The target was coiled-coil-helix-coiled-coil-helix domain-containing protein 7 from Plakobranchidae.

Target sequence: MADDKQKHRFCDNQHKKSAYEAAMHFKNPCVKEHQMTMQCLDETGYDRAQCDKFYENYRNCKKFWSWITAERKRKGIKPHLPDPDDREAVKQEYIHLMHQT

Starting nanobody, numbered sequentially rather than by an antibody scheme: QVQLQESGGGLVQAGGSLTLSCAVSGLTFSLFAMGWFRQAPGKEREFVAAISASGGSTYYTDSVKGRFTISRDNAKNTVFLQMNSLKPEDTAVYYCAAGLDIGLGPDDVELFNYYWGQGTQVTVSS

Backbone model:
């Protein structure tokens, strides 16, 4: 689903907002998925129906990280939401666990 | 170009009332949940209130429940915060924010990622 070519709409617009967005990225593990959804909306004139796949991807990303956060809380692992530098490794661990059924 | 512009701030005595407005342009307003946050000097920005894209659900931080009311007018692309029974503790810069309404709760910081206004000062004197 993710298409890394649909970048930068949020980062390009204003220096002040870019710094603010960077601070929010620390707390939001789904920044890229959100950006891709907004890019689709921009390209389609904000036609939500044409962007359903991106909405679903963003929603699924948030559900995935909510699951991870809840599991880490249950196991006593802190921080419950991994720091940004750890997220790729933790993501791969949990994706792998999902596929092991 | 997305713009969020707050207005209606000012100086008011404790116990008084004030209505904030936020006019939104450059996005399809009916797809977005709207929120109000505030930041007092030397403190972190905190959540105040949020309203779903349809206006059917509202959420408030505990310290403002029963005193503040969030509402929206989707025909006018505007969100409002009615603030009653104001206290000196409510003194802050108030920001409106927008986030795609994907069905998560609006007190989730992730919902209000990148669309923020410039802020309007509210000062409550004792």
């Amino acid at each position: 689903m993710a298409d890394d070519k649909q970048k930068h709409r949020f980062c390009d617009n204003q220096h002040k907002k870019s710094a603010y967005e960077a601070a929010m990225h620390f707390k939001n593990p789904c920044v890229k998925e959100h950006q891709m959804t907004m890019q689709c909306l921009d390209e389609t004139g904000y036609d939500r129906a044409q962007c359903d796949k991106f909405y679903e991807n963003y929603r699924n990303c948030k559900k995935f990280w909510s699951w991870i956060t809840a599991e880490r809380k249950r196991k006593g692992i802190k921080p419950h939401l991994p720091d940004p530098d750890d997220r790729e490794a933790v993501k791969q661990e949990y994706i792998h666990l999902m596929h092991q059924t | 170009q997305v713009q969020l512009q707050e207005s209606g701030g000012g100086l008011v005595q404790a116990g008084g009332s004030l209505t904030l407005s936020c006019a939104v342009s450059g996005l399809t307003f009916s797809l977005f949940a709207m929120g109000w946050f505030r930041q007092a000097p030397g403190k972190e920005r905190e959540f105040v209130a949020a309203i779903s894209a349809s206006g059917g659900s509202t959420y408030y931080t505990d310290s403002v429940k029963g005193r503040f009311t969030i509402s929206r007018d989707n025909a006018k692309n505007t969100v409002f915060l009615q603030m009653n029974s104001l206290k000196p503790e409510d003194t802050a810069v108030y920001y409106c924010a927008a986030g795609l309404d994907i069905g998560l709760g609006p007190d989730d910081v992730e919902l209000f990622n990148y669309y923020w206004g410039q802020g309007t000062q509210v000062t409550v004197s004792s």

All structures and outcomes here came from computational prediction, and none was measured in an experiment.

The first design mutated the nanobody's leucine 100 to tyrosine and tyrosine 114 to leucine, both in CDR3. It ranked far worse than the starting sequence. Leu100 had rested against the target's Thr37, Met38, Leu41 and Tyr55, and Tyr114 against its Met24, Val31 and His34. The mutant could not be placed reliably, and either change might have been responsible.

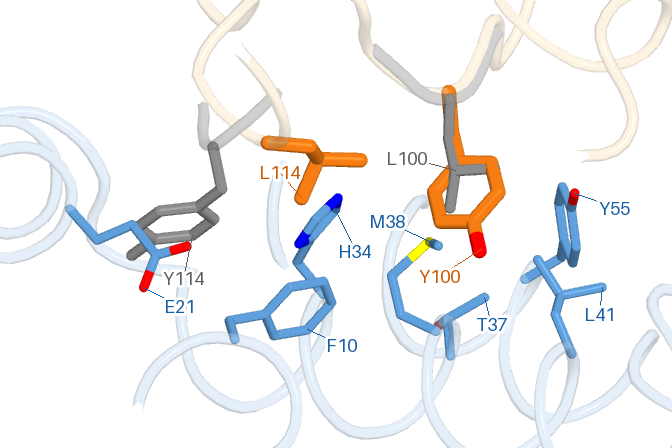
Leucine 100 to tyrosine and tyrosine 114 to leucine, overlaid on the earlier pose near target His34, Met38 and Tyr55, with old side chains gray, new ones orange and target residues blue. Here and below, any dashes link polar atoms that lie close in one sampled model; some don't hold up in repeat predictions, and the text doesn't count them.

Mutating leucine 104 to phenylalanine in CDR3 left the ranking essentially unchanged. The leucine had lain against target Lys62, whereas the ring only grazed target Arg59 in a shifted complex. The extra bulk apparently found no useful surface, and the starting sequence remained the current lead.

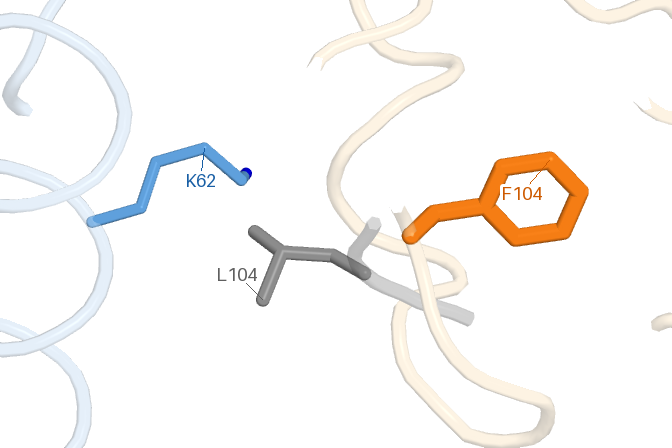
Leucine 104 to phenylalanine, beside target Lys62.

In CDR1, leucine 27 to tryptophan was paired with leucine 31 to tyrosine, and the pair was predicted to impair binding. Leu27 had contacted target Tyr46, while Leu31 had brushed the target's Leu41, Tyr46, Arg48 and Tyr55. No dependable complex emerged, perhaps because one or both rings crowded this patch.

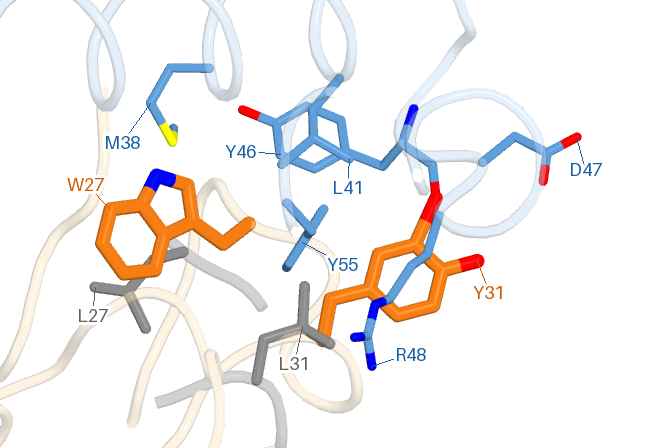
Leucine 27 to tryptophan and leucine 31 to tyrosine, near target Leu41, Tyr46 and Arg48.

On its own, leucine 100 to phenylalanine ranked far worse. Leucine's fit among the target's Thr37, Met38, Leu41 and Tyr55 gave way to an uncertain placement of the nanobody. Since both side chains are hydrophobic, the site seemed sensitive to size or shape.

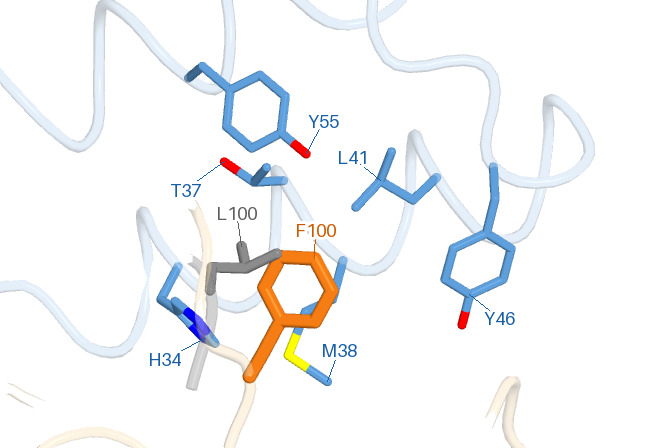
Leucine 100 to phenylalanine, among target Thr37, Met38, Leu41 and Tyr55.

Leucine 100 to glutamate, together with glutamate 110 to aspartate in the same loop, was predicted to impair binding severely. Glu110 had made only glancing contact with target Lys27, and the mutant had no reliable binding mode. Burying a charge in Leu100's largely nonpolar site was the likelier cause, although the mutations were not separated.

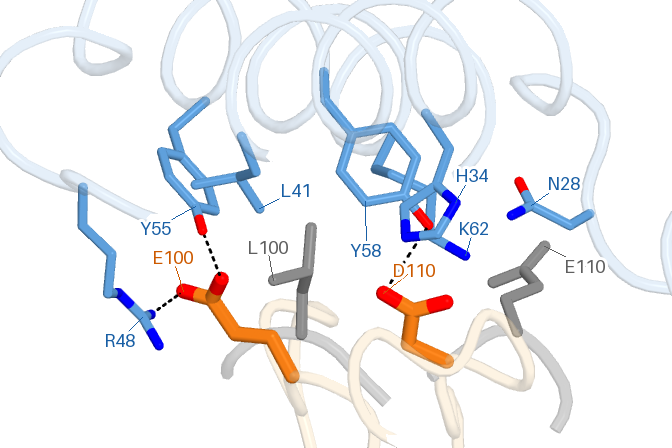
Leucine 100 to glutamate and glutamate 110 to aspartate, with target Leu41, Tyr55 and Lys62.

Threonine 28 to lysine, in CDR1, ranked better and became the current lead. Like the threonine, the lysine lay against target Tyr46, and its long aliphatic stem may have suited the ring. The nanobody also moved: its Asp108 formed a salt bridge with target Lys62 and its Tyr114 a hydrogen bond with target Asn28, while Ile102 left target Lys62 and Tyr114 left target Val31. The gain may therefore have arisen away from the mutation.

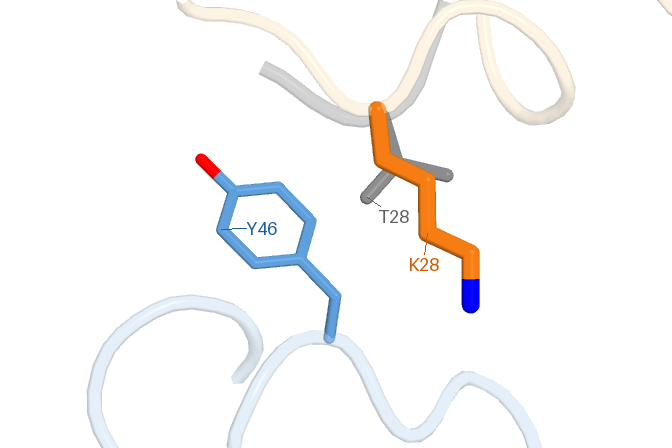
Threonine 28 to lysine, beside target Tyr46.

With Lys28 carried forward, leucine 100 to tryptophan ranked far below the current lead. Leu100 had still occupied the site formed by target Thr37, Met38, Leu41 and Tyr55, but tryptophan yielded no credible complex. The rigid indole was probably too large for that space.

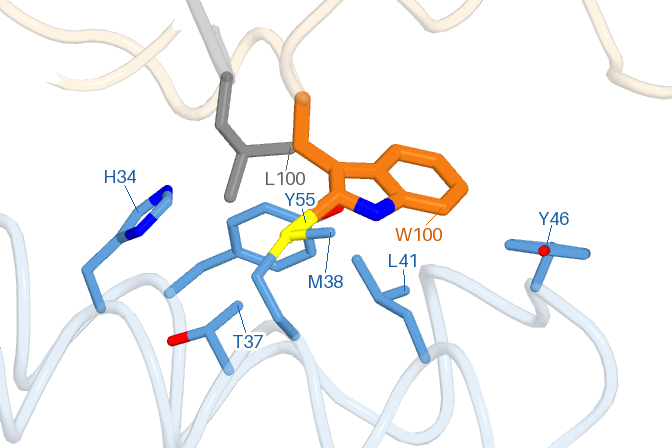
Leucine 100 to tryptophan, among target Thr37, Met38, Leu41 and Tyr55.

Leucine 100 to phenylalanine, repeated on the Lys28 background, was again predicted to impair binding greatly. Replacing leucine at the same target site once more left the nanobody's placement uncertain, so the adjusted interface seemed no more accommodating of a flat ring.

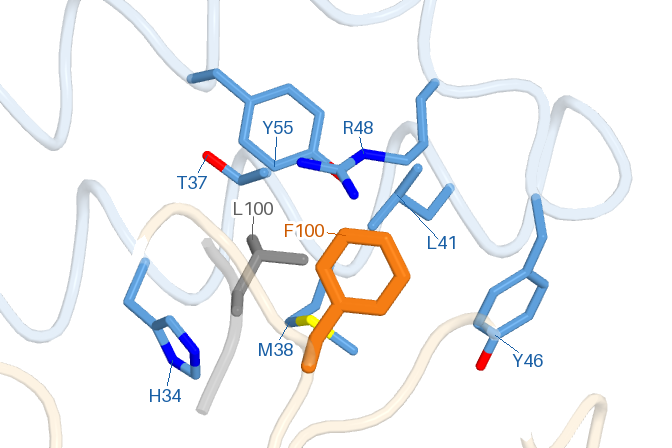
Leucine 100 to phenylalanine, near target Met38, Leu41, Tyr46 and Tyr55.

The next design combined phenylalanine 32 to threonine in CDR1 with isoleucine 102 to threonine in CDR3, and ranked far worse. Phe32 had covered target Met38. Ile102 had lain along target Tyr55, Tyr58 and Arg59, with a backbone hydrogen bond to the arginine. No trustworthy complex was obtained, plausibly because the smaller, more polar threonines gave up hydrophobic contact at one or both sites.

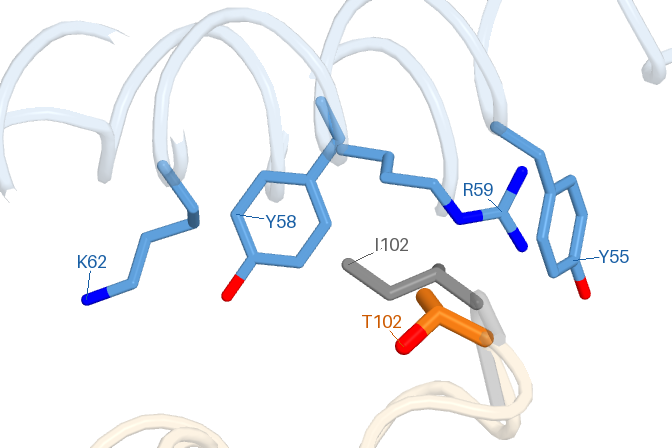
Isoleucine 102 to threonine, near target Tyr55, Tyr58 and Arg59.

A large drop in rank followed when leucine 100 to phenylalanine was joined by tyrosine 114 to arginine. Tyr114 had contacted target Met24 and His34 and hydrogen-bonded to target Asn28, but the mutant could not be positioned with confidence. Phe100 alone had already had this effect, so little could be learned about the arginine.

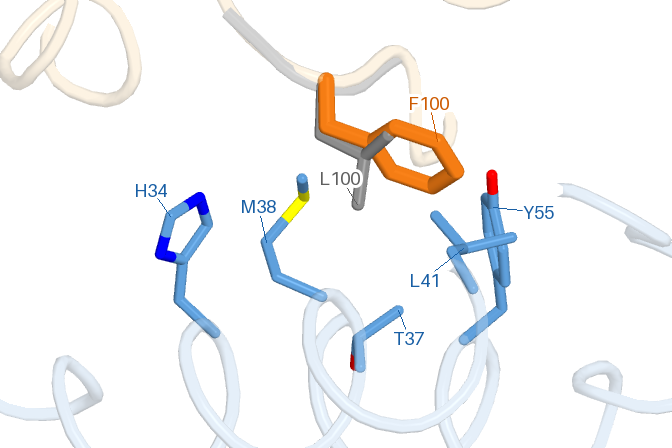
Leucine 100 to phenylalanine, overlaid on the earlier pose among target Thr37, Met38, Leu41 and Tyr55.

Alanine 53 to serine in CDR2, with asparagine 113 to valine in CDR3, was predicted to improve binding, and this design became the current lead. Neither residue at position 53 consistently reached the target. Asn113 had skimmed target Tyr20, Met24 and Asn28, whereas Val113 made a backbone hydrogen bond to target Lys62 in a repositioned complex.

The nanobody's Leu111 now met target Lys62 and Lys63, and its Leu100 exchanged target Leu41 for Tyr58. Leu31 lost contact with target Arg48, and Ile102 with target Tyr55. Valine may have favored a different loop conformation, but neither mutation was tried alone and the credit could not be assigned.

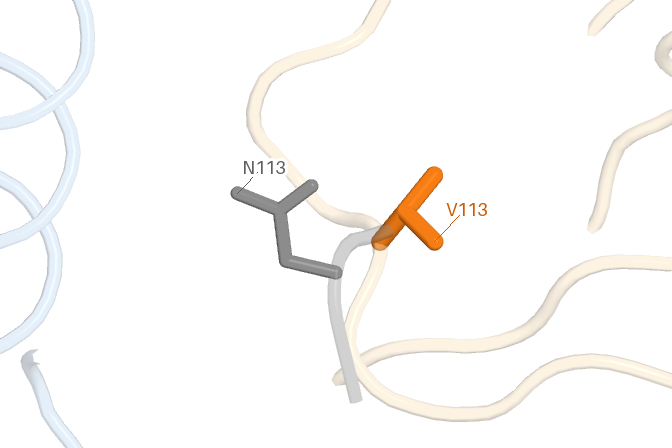
Asparagine 113 to valine, with the old binder overlaid on the new pose and no target residue close enough to be drawn.

On this background of Lys28, Ser53 and Val113, leucine 31 to glycine ranked far worse. Leu31 had nestled against target Leu41 and Tyr46, and without its side chain no convincing complex formed. Glycine removed that nonpolar surface and may also have loosened CDR1.

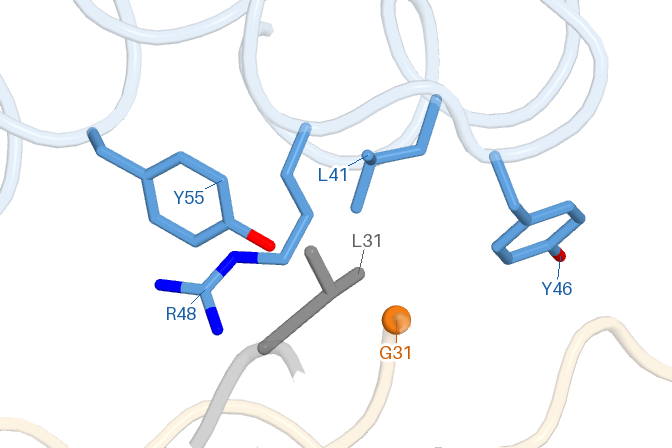
Leucine 31 to glycine, near target Leu41 and Tyr46.

Predicted binding was also greatly impaired by leucine 100 to histidine combined with leucine 111 to glutamate. Leu100 had contacted target Thr37, Met38, Tyr55 and Tyr58, and Leu111 target Lys62 and Lys63. Although glutamate could in principle pair with those lysines, the mutant had no well-defined placement. A polar ring at position 100 might have sufficed to cause this, leaving the glutamate's effect unresolved.

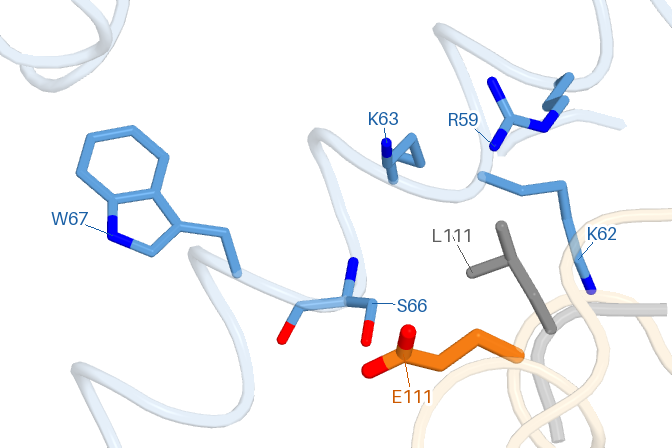
Leucine 111 to glutamate, overlaid on the earlier pose near target Arg59, Lys62 and Lys63.

Leucine 111 to isoleucine ranked about level with the current lead and was not retained. The isoleucine kept contact with target Lys63 but not Lys62, while the nanobody's Gly103 gained a backbone hydrogen bond to target Arg59. These differences may have offset each other, with either aliphatic isomer able to lie along a lysine stem.

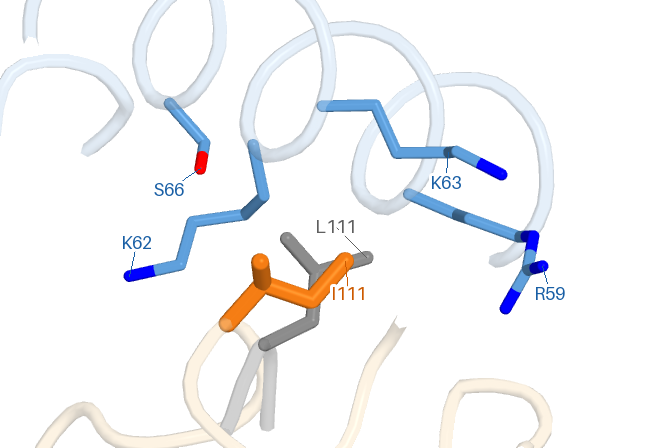
Leucine 111 to isoleucine, beside target Lys62 and Lys63.

With tyrosine 114 to tryptophan, the design ranked far worse. Tyr114 had contacted target Met24, Asn28 and His34; the indole kept Met24 and His34 and reached Val31 and Gln35 instead of Asn28. As the nanobody shifted, its Leu100 regained target Leu41 and its Ile102 target Tyr55, but Leu100 lost target Tyr58 and Leu111 lost target Lys62 and Lys63. The larger ring seemed to gain local contact at the expense of CDR3's arrangement elsewhere.

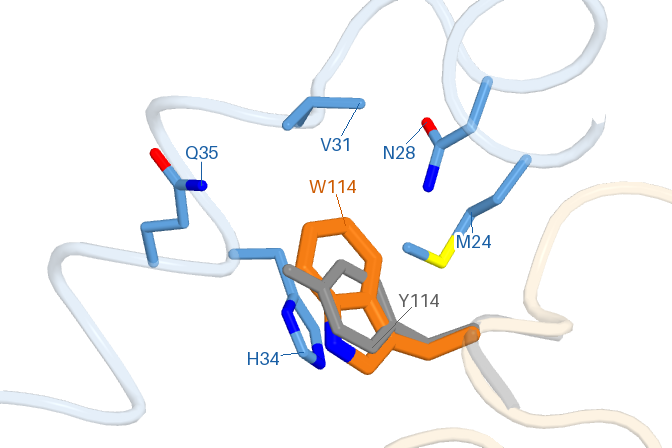
Tyrosine 114 to tryptophan near target Met24, Val31, His34 and Gln35, with the old binder overlaid on the new pose.

Leucine 100 to methionine, paired with the neighboring aspartate 101 to glycine, was predicted to impair binding markedly. Leu100 had sat among target Thr37, Met38, Tyr55 and Tyr58, while Asp101 only lightly touched target Arg48 and Tyr55. The mutant's placement was unreliable. Methionine lacks leucine's branching and glycine frees the backbone, so either could have unsettled the loop.

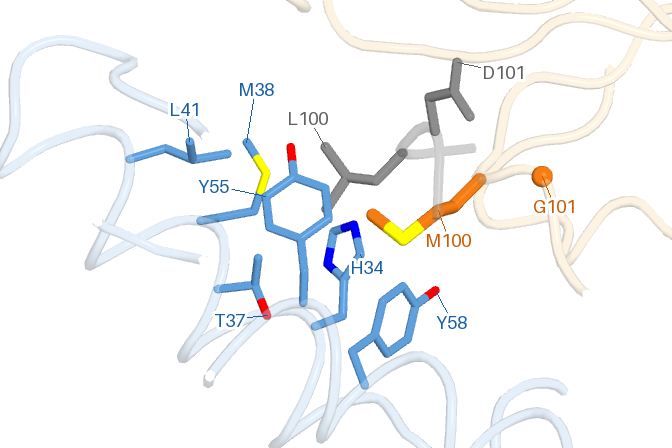
Leucine 100 to methionine and aspartate 101 to glycine, overlaid on the earlier pose near target Met38, Tyr55 and Tyr58.

A design carrying isoleucine 102 to methionine and tyrosine 114 to serine ranked worse. The nanobody adopted a different orientation, in which Met102 contacted target His34, Thr37, Tyr55 and Tyr58 and lacked isoleucine's packing and backbone hydrogen bond with target Arg59. Ser114 only grazed target His34 and Met38, in place of tyrosine's contacts with Met24, Asn28 and His34. Losing either anchor could have allowed the reorientation.

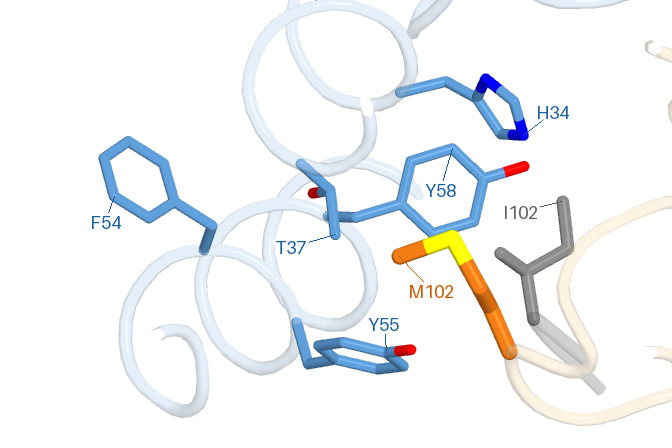
Isoleucine 102 to methionine near target His34, Thr37, Tyr55 and Tyr58, with the old binder overlaid on the new pose.

Tyrosine 115 to arginine, in CDR3, ranked far worse. The tyrosine had only brushed target His34, and the arginine made no persistent contact, so local contacts did not explain the size of the loss. The complex shifted, however: the nanobody's Tyr114 moved from target Met24 to Met38 and its Trp116 met target Tyr20, while Leu111 left target Lys63 and Val113 lost its hydrogen bond to target Lys62. Tyr115 may have helped hold the loop in shape.

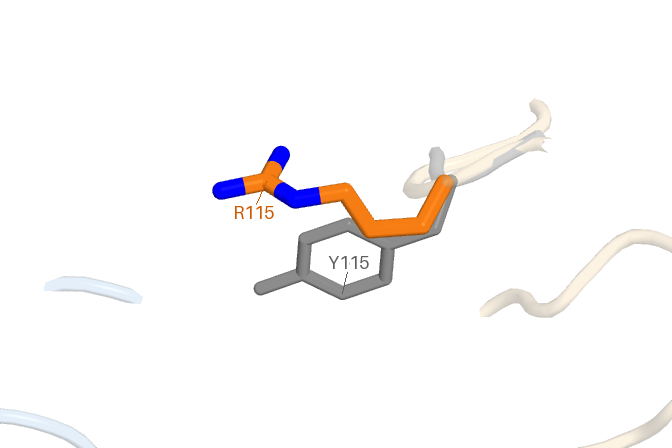
Tyrosine 115 to arginine, with the old binder overlaid on the new pose and no target residue close enough to be drawn.

The best design overall carried threonine 28 to lysine, alanine 53 to serine and asparagine 113 to valine. It ranked far better than the starting nanobody, although its predicted interface was only moderately confident.

Final sequence: QVQLQESGGGLVQAGGSLTLSCAVSGLKFSLFAMGWFRQAPGKEREFVAAISSSGGSTYYTDSVKGRFTISRDNAKNTVFLQMNSLKPEDTAVYYCAAGLDIGLGPDDVELFVYYWGQGTQVTVSS

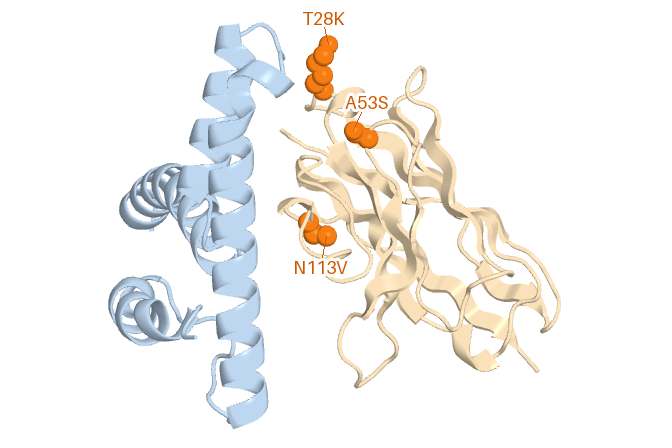
The whole final complex, with the target pale blue, the binder pale orange and side chains that differ from the start as orange spheres.

The predictions favored a binder that laid aliphatic CDR3 side chains along the target's helices: Leu100 against target Thr37, Met38, Tyr55 and Tyr58, Ile102 against target Tyr58 and Arg59, and leucine or isoleucine at position 111 beside target Lys63. The binder's Tyr114 covered target Met24, Asn28 and His34. In CDR1, Lys28 was preferred to threonine at target Tyr46, Leu31 supplied nonpolar contact with target Leu41 and Tyr46, and Phe32 met target Met38. The target's basic residues were engaged by backbone hydrogen bonds, from the binder's Ile102 to Arg59 and its Val113 to Lys62, and by salt bridges, from its Asp108 to Arg59 and its framework Glu44 to Lys73. Ser53 and Val113 were supported only as a pair.

Above all, the predictions favored keeping leucine at position 100. Every design that replaced it ranked far worse, though only phenylalanine and tryptophan were tried alone. They also argued against glycine at position 31, tryptophan at 114 and arginine at 115, and no design that introduced a larger aromatic side chain improved the ranking.